The site on this type II toxin-antitoxin system RelE/ParE family toxin, from the Bacteroidota/Chlorobiota group, poses a mixed chemical problem. A binder must cover aromatic and aliphatic side chains on a largely helical surface while accommodating the backbone groups and charges among them. Every structure and binding effect described here is computed rather than measured.

Target: MDKRERKEVNVSAAFNEDIAEVYAYGEELFGRVAAKSFVSDIYSRIWNLDIEWRLHPECRHLPTKDKRYRNIILGNYLIIYRIKKVRILVLRILHEVKQRNRETEKQRNREN

Starting nanobody: EVQLVESGGGLVQPGGSLTLSCAASGSDFSLLLMAWYRQAPGKKRELVAGISTTGDTEYMDSVKGRFTISRDNAKNSVYLQMNSLRAEDTAVYYCAAFLASQGFPPYWGQGTLVTVSS

The predicted pose of the binder on its target:
């Protein structure tokens, strides 16, 4: 097994709320198998950030000089994370179209 | 972009059987979660059966034991074997594909009509 630079991956409380909404939406409209499959893929990509944290583009909504805010792009979903010295903090998962609609209609990015 | 073409719909007597097929193109089929939905007139579209990339399956309660979803990755196809058909199974059946890297919504086929009538 190769030695590689690794960072600890943590998820935020806000991310936990976001992923629950993604699951609920998917289960309601598309069924349990589809919802579980997508959530599983999301977590697989998140845990791979321990090694792959350099591979994703800067989050255009949070520009910084050192590009410490990045996002995994999954179709219309963005998984936003922050790079720290010894860890990766996963902040949000947002649907691009729903994010814009929520921001236009309400202050909070909650559906229902 | 994933394209889906359903086939195999038709008129069948109660108690009869049909096999629906859905051919997928435009993406690596092994990365697609496949599902069948149906919509009867005046009703909302409902999940009938789904099959994950690893072969895990889900069925709505009313079809469990009568319908079987399967996939053939070599043929880029998903199938719905429908046995012991009932009048309430009459609907337009839609193939759907979820690309794991994109989430919701899925890609949809055009639909194939199944009519169960005595």
């Amino acid at each position: 097994m190769d030695k590689r630079e690794r960072k600890e991956v943590n998820v935020s409380a806000a991310f936990n709320e976001d992923i629950a909404e993604v699951y609920a939406y998917g289960e309601e409209l598309f069924g349990r198998v589809a919802a579980k499959s997508f959530v599983s893929d999301i977590y697989s990509r998140i845990w791979n950030l321990d090694i792959e944290w350099r591979l994703h583009p800067e989050c255009r909504h949070l520009p910084t000089k050192d590009k410490r805010y990045r996002n995994i792009i999954l179709g219309n979903y963005l998984i936003i994370y922050r790079i720290k010295k010894v860890r990766i903090l996963v902040l949000r998962i947002l649907h691009e179209v729903k994010q814009r609609n929520r921001e236009t209609e309400k202050q909070r990015n909650r559906e229902n | 972009e994933v394209q889906l073409v359903e086939s195999g719909g038709g008129l069948v007597q109660p108690g009869g059987s049909l096999t629906l097929s859905c051919a997928a193109s435009g993406s690596d089929f092994s990365l697609l979660l496949m599902a069948w939905y149906r919509q009867a007139p005046g009703k909302k579209r409902e999940l009938v059966a789904g099959i994950s990339t690893t072969g895990d399956t889900e069925y709505m309660d009313s079809v469990k034991g009568r319908f079987t979803i399967s996939r053939d990755n070599a043929k880029n196809s998903v199938y719905l074997q429908m046995n012991s058909l009932r009048a309430e199974d009459t609907a337009v059946y839609y193939c759907a594909a979820f690309l794991a890297s994109q989430g919701f919504p899925p890609y949809w086929g055009q639909g194939t009509l199944v009519t169960v009538s005595s």

Numbering runs sequentially along each chain, without an antibody scheme. At the start, CDR3 supplies much of the interface, with further contacts from CDR1, CDR2 and framework Tyr37.

The first variant is Gly103Ile, in CDR3, where glycine only grazes target Phe38. Against the starting design, the advantage in predicted binding goes to the start. The variant has no reliable placement on the target, so its contacts are unknown. A branched side chain may crowd the loop or restrict a bend that glycine allows.

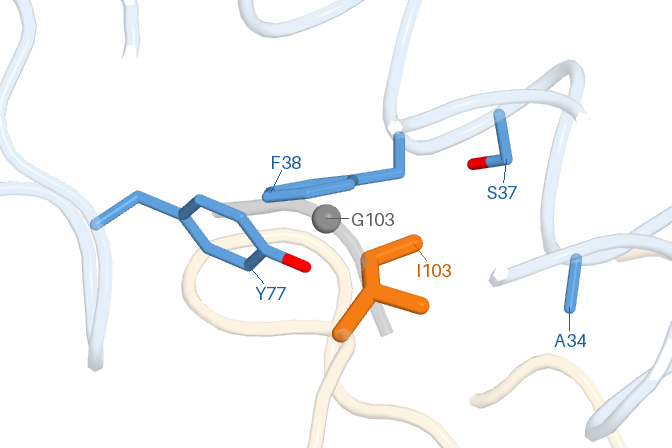
Gly103Ile near target Ala34, Ser37, Phe38 and Tyr77, with the old residue gray, the new orange and the target blue. These views use one predicted model apiece and draw its polar contacts as dashes; the discussion ignores those that don't recur across predictions.

Leu33Phe changes a CDR1 leucine that rests against target Val33 and Ala34. The substitution is expected to lower affinity. No dependable bound arrangement emerges, perhaps because a rigid ring needs more room than this stretch of helix offers.

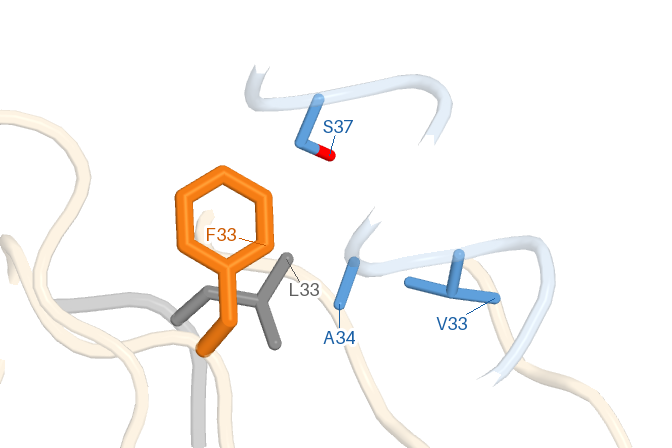
Binder Leu33Phe beside target Val33, Ala34 and Ser37.

Gly103Tyr puts an aromatic ring on the CDR3 position that brushes target Phe38. If it were made, binding would probably be compromised. The complex is again uncertain. Two differently shaped side chains both lose here, suggesting a need for glycine's small size or flexibility.

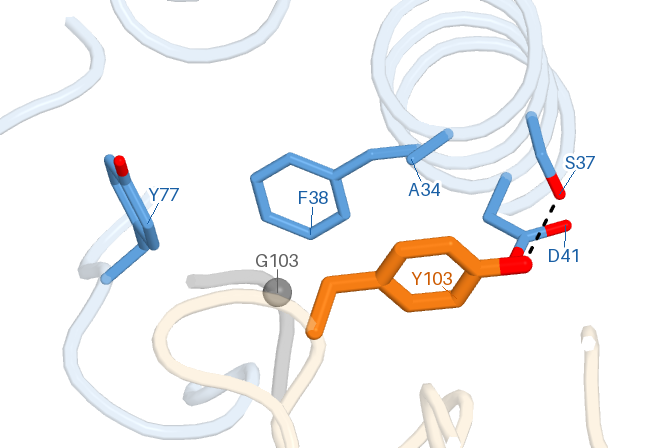
Gly103Tyr with target Ala34, Ser37, Phe38, Asp41 and Tyr77.

Pro105Tyr replaces a CDR3 proline in marginal contact with target Phe30. With this substitution, predicted binding gets worse. There is no trustworthy geometry to inspect, but proline may matter more for shaping the loop than for touching the target.

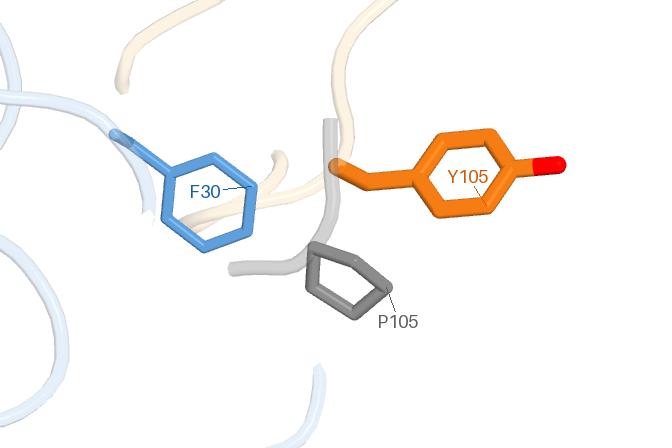
Pro105Tyr next to target Phe30.

Asp56Gly/Pro105Thr alters two peripheral residues: the CDR2 aspartate skims target Val33, and the proline skims target Phe30. Relative to the start, the pair makes a poorer predicted binder. Its placement is unresolved. Both substitutions could loosen their loops, and their effects cannot be separated.

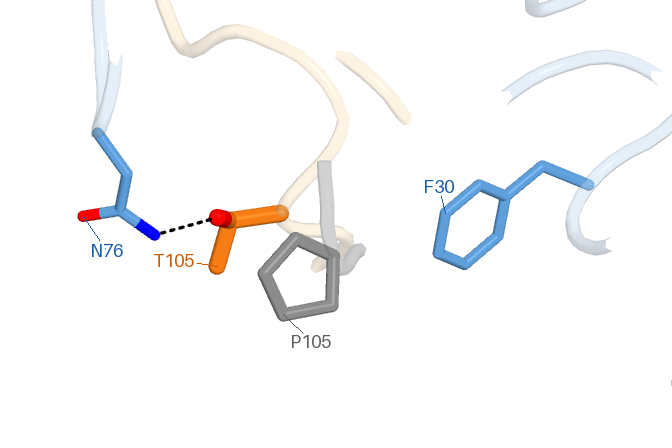
The Pro105Thr substitution with target Phe30 and Asn76.

Glu58Trp replaces a CDR2 glutamate that lies against target Arg32 and Val33 and hydrogen-bonds to the backbone of both. The computed binding outcome, with the start still the point of comparison, is a loss. No clear interface is obtained. A carboxylate can accept hydrogen bonds from backbone amides, a role that the bulky indole presumably cannot fill.

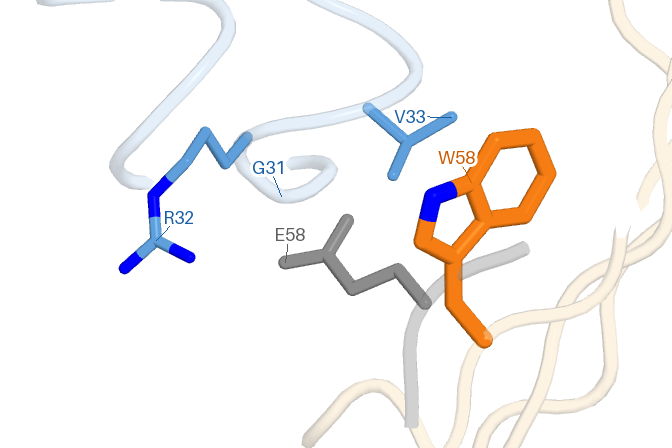
Glu58Trp alongside target Gly31, Arg32 and Val33.

Phe104Tyr adds a hydroxyl to the CDR3 ring nestled among target Tyr25, Gly26, Phe30, Ala34, Ala35 and Phe38. Against the start, the advantage in predicted binding goes to the variant, by a wide margin. Tyrosine hydrogen-bonds to the backbone of target Val22 and adds packing against Val22 and Tyr77, keeping the earlier neighbors except Ala34. The hydroxyl probably reaches a polar partner within an otherwise hydrophobic pocket, anchoring the ring. Tyr104 is carried forward.

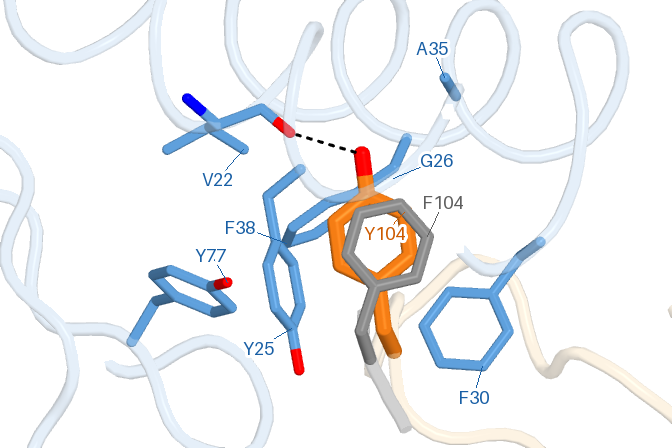
Phe104Tyr among target Val22, Tyr25, Gly26, Phe30, Ala35, Phe38 and Tyr77.

Leu33Val shortens the CDR1 side chain that meets target Val33 and Ala34. It is expected to raise affinity over the best design so far. The binder's new valine only lightly touches target Val33, Ala34 and Ser37, so added contact does not explain the gain. Together with the phenylalanine result, this suggests that less bulk here lets the rest of the interface settle. The valine is kept.

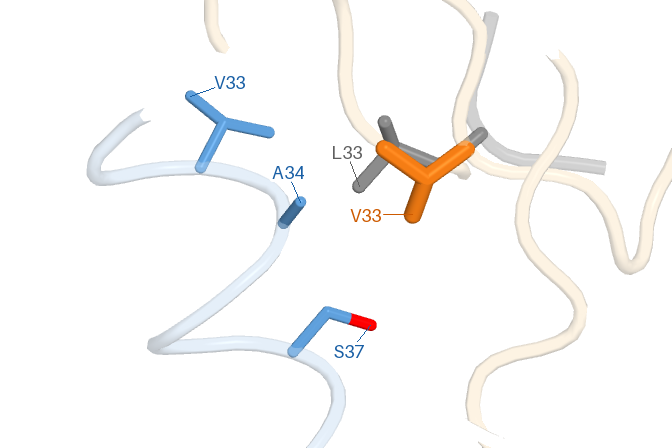
Binder Leu33Val facing target Val33, Ala34 and Ser37.

Glu58Phe/Ala100Leu introduces larger hydrophobic groups in CDR2 and CDR3. The glutamate lies along target Gly31, Arg32 and Val33 with its backbone hydrogen bonds, while the alanine sits against target Asp41. If both substitutions were made, binding would probably be severely compromised. The variant cannot be placed with confidence. Lost hydrogen bonds would fit the Glu58Trp result, although leucine crowding a charged aspartate could also contribute.

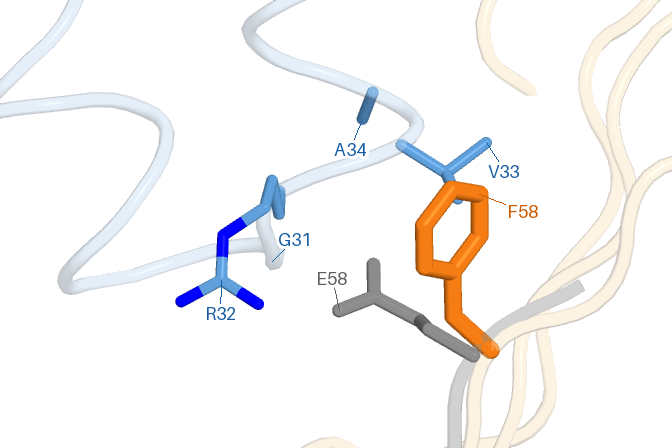
Glu58Phe, overlaid on the earlier design's pose, near target Gly31, Arg32, Val33 and Ala34.

Asp28Thr/Tyr104Phe changes a CDR1 residue with no persistent target contact and removes the hydroxyl from the tyrosine bonded to target Val22. For this pair, modelled binding gets worse. Thr28 makes no lasting contact either. Phe104 stays in the pocket but loses Val22, and both it and binder Val33 now lean on target Ala34. The missing hydrogen bond is the likely cause, given the earlier single substitution at 104, though an effect of Thr28 is not excluded.

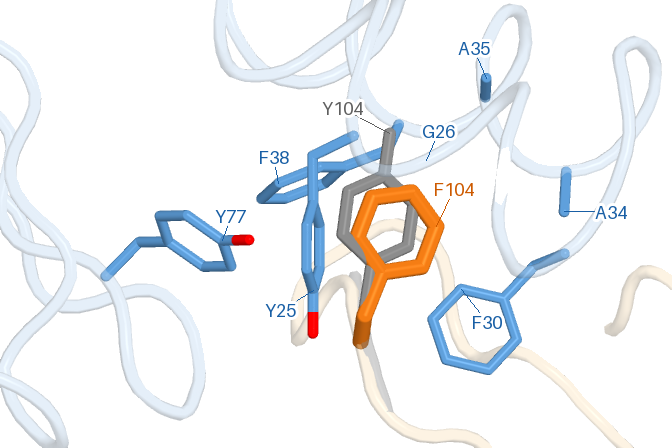
Tyr104Phe amid target Tyr25, Gly26, Phe30, Ala34, Ala35, Phe38 and Tyr77.

Tyr104Asp exchanges the same ring, with its bond to target Val22 and its aromatic neighbors, for a short acid. Relative to the best design so far, it makes a far poorer predicted binder. No credible complex results. Aspartate would probably leave much of the pocket empty while bringing a charge into nonpolar surroundings.

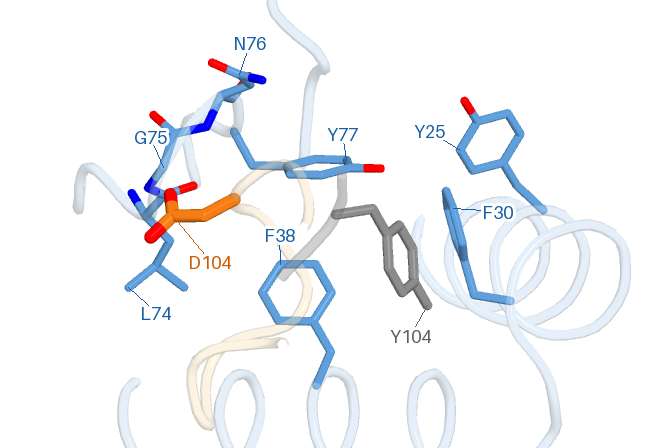
Tyr104Asp, overlaid on the earlier design's pose, with target residues including Tyr25, Phe30, Phe38 and Tyr77.

Ser101Tyr/Gln102Glu changes adjacent CDR3 residues. The serine grazes target Asp41, Arg45, Leu74 and Gly75, and the glutamine rests on Gly75. The computed binding outcome, compared with the best design so far, is a gain. Tyr101 packs against target Asp41, Arg45 and Leu74, and its backbone hydrogen-bonds to Asp41. Glu102 only brushes target Phe38, Leu74, Gly75 and Asn76. The ring plausibly bridges helix and loop where serine falls short, but this variant alone cannot apportion credit. Both substitutions are carried forward.

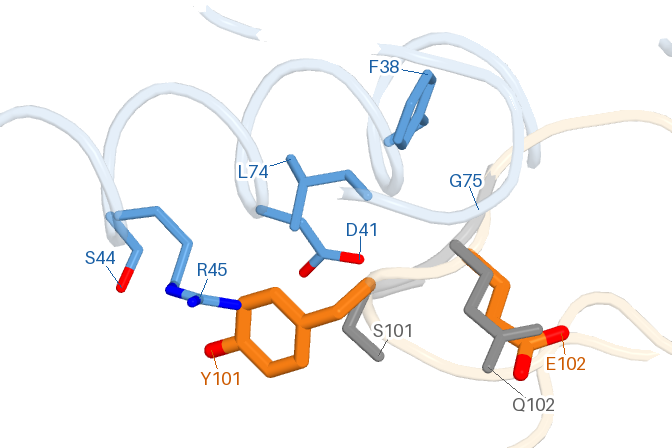
Ser101Tyr/Gln102Glu with target Phe38, Asp41, Ser44, Arg45, Leu74 and Gly75.

Tyr104Phe/Pro106Ala alters the tyrosine bonded to target Val22 and a CDR3 proline lying against target Phe30. Against the best design so far, the variant is at a large disadvantage in predicted binding. Its position on the target is undetermined. Earlier designs with Phe104 retain a defined interface, so losing the proline's packing and stiffness may compound the loss of the hydroxyl, although Pro106Ala is not tested alone.

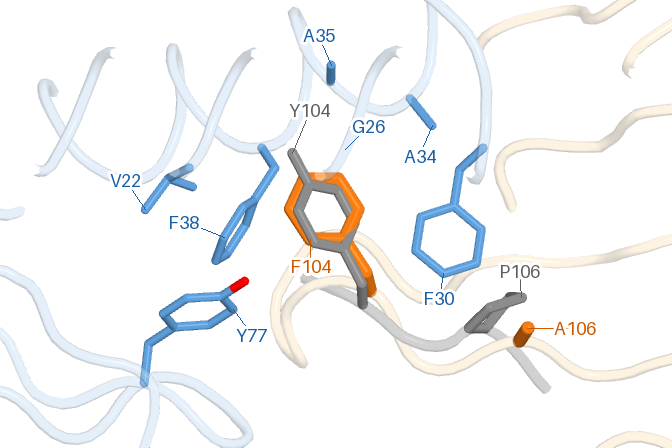
Tyr104Phe/Pro106Ala with target residues including Val22, Phe30, Phe38 and Tyr77.

Tyr101Ser removes the ring spanning target Asp41, Arg45 and Leu74 while leaving binder Glu102 in place. It is expected to lower affinity. Serine makes only glancing contact with those residues and Gly75, and the backbone hydrogen bond disappears. Binder Ala100 settles against target Asp41, apparently without making up the difference. This isolates a contribution from Tyr101, whose packing may also position its own backbone.

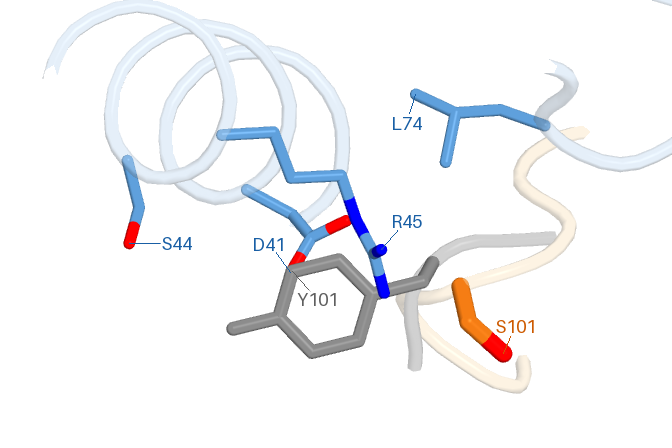
Tyr101Ser opposite target Asp41, Ser44, Arg45 and Leu74.

Tyr101Arg places a positive charge where the ring meets target Asp41, Arg45 and Leu74. If it were made, binding would probably be weakened. Like serine, arginine merely skims this patch and lacks the backbone hydrogen bond, while binder Val33 and Ala100 gain packing on target Val33 and Asp41, respectively. A flexible chain seems a poor substitute for the ring, and target Arg45 may offset any attraction to Asp41.

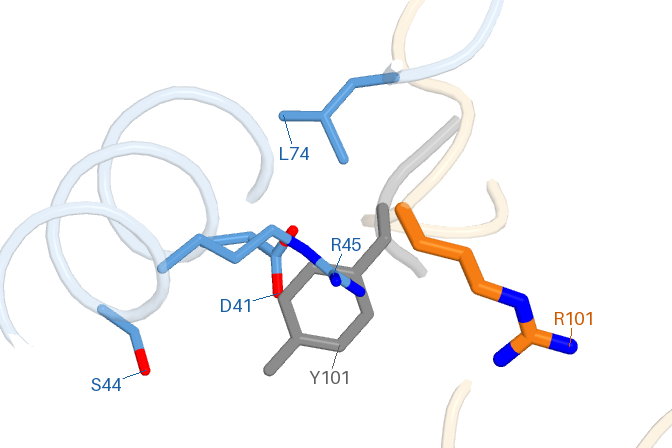
Tyr101Arg near target Asp41, Ser44, Arg45 and Leu74.

Glu102Lys reverses the charge of a residue in light contact with target Phe38, Leu74, Gly75 and Asn76. Here, predicted binding gets much worse. Lysine rests on target Gly75, but neighboring binder Tyr101 loses its hydrogen bond to target Asp41 and its packing on Asp41 and Arg45. The positive charge may shift the loop, possibly through repulsion from Arg45, so that the cost appears at the adjacent position.

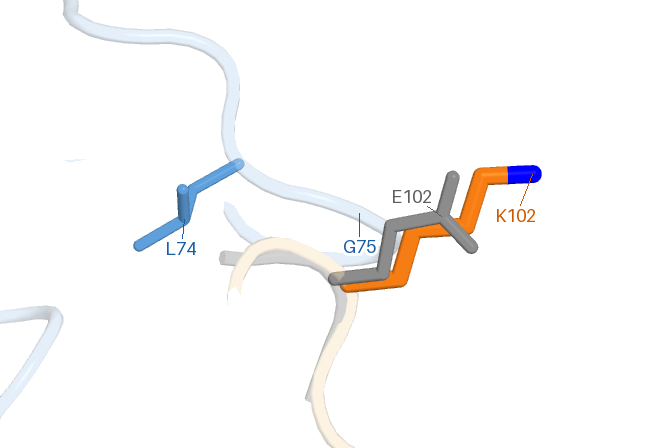
Glu102Lys beside target Leu74 and Gly75.

The best design overall carries Leu33Val/Ser101Tyr/Gln102Glu/Phe104Tyr. It is predicted to bind far better than the start, with a confidently modelled interface.

Final nanobody: EVQLVESGGGLVQPGGSLTLSCAASGSDFSLLVMAWYRQAPGKKRELVAGISTTGDTEYMDSVKGRFTISRDNAKNSVYLQMNSLRAEDTAVYYCAAFLAYEGYPPYWGQGTLVTVSS

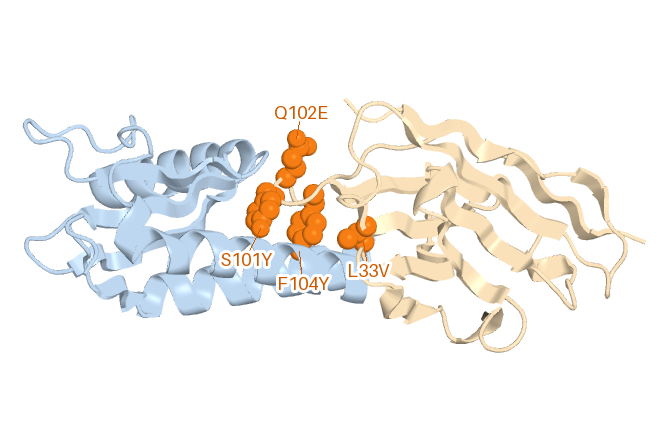
The final complex, with the target pale blue, the binder pale orange and side chains that differ from the start as orange spheres.

The predictions favor an interface built around two CDR3 tyrosines. Tyr104 fills the pocket lined by target Tyr25, Phe30, Phe38 and Tyr77 and bonds to the Val22 backbone, while Tyr101 covers target Asp41, Arg45 and Leu74. Binder Tyr37, Phe98 and Pro106 gather around target Phe30, with Tyr37 also bonding to its backbone. Binder Glu58 supplies hydrogen-bond acceptors for the backbone of target Arg32 and Val33.

Around these anchors, the predictions favor a compact valine at binder position 33, glycine at 103, and retention of the prolines at 105 and, less certainly, 106. Glutamate is accommodated at 102, though its advantage over glutamine is not established. They disfavor bulk at 33 or 103, aromatic replacements at 58, serine or arginine at 101, lysine at 102, and giving up either the ring or the hydroxyl at 104.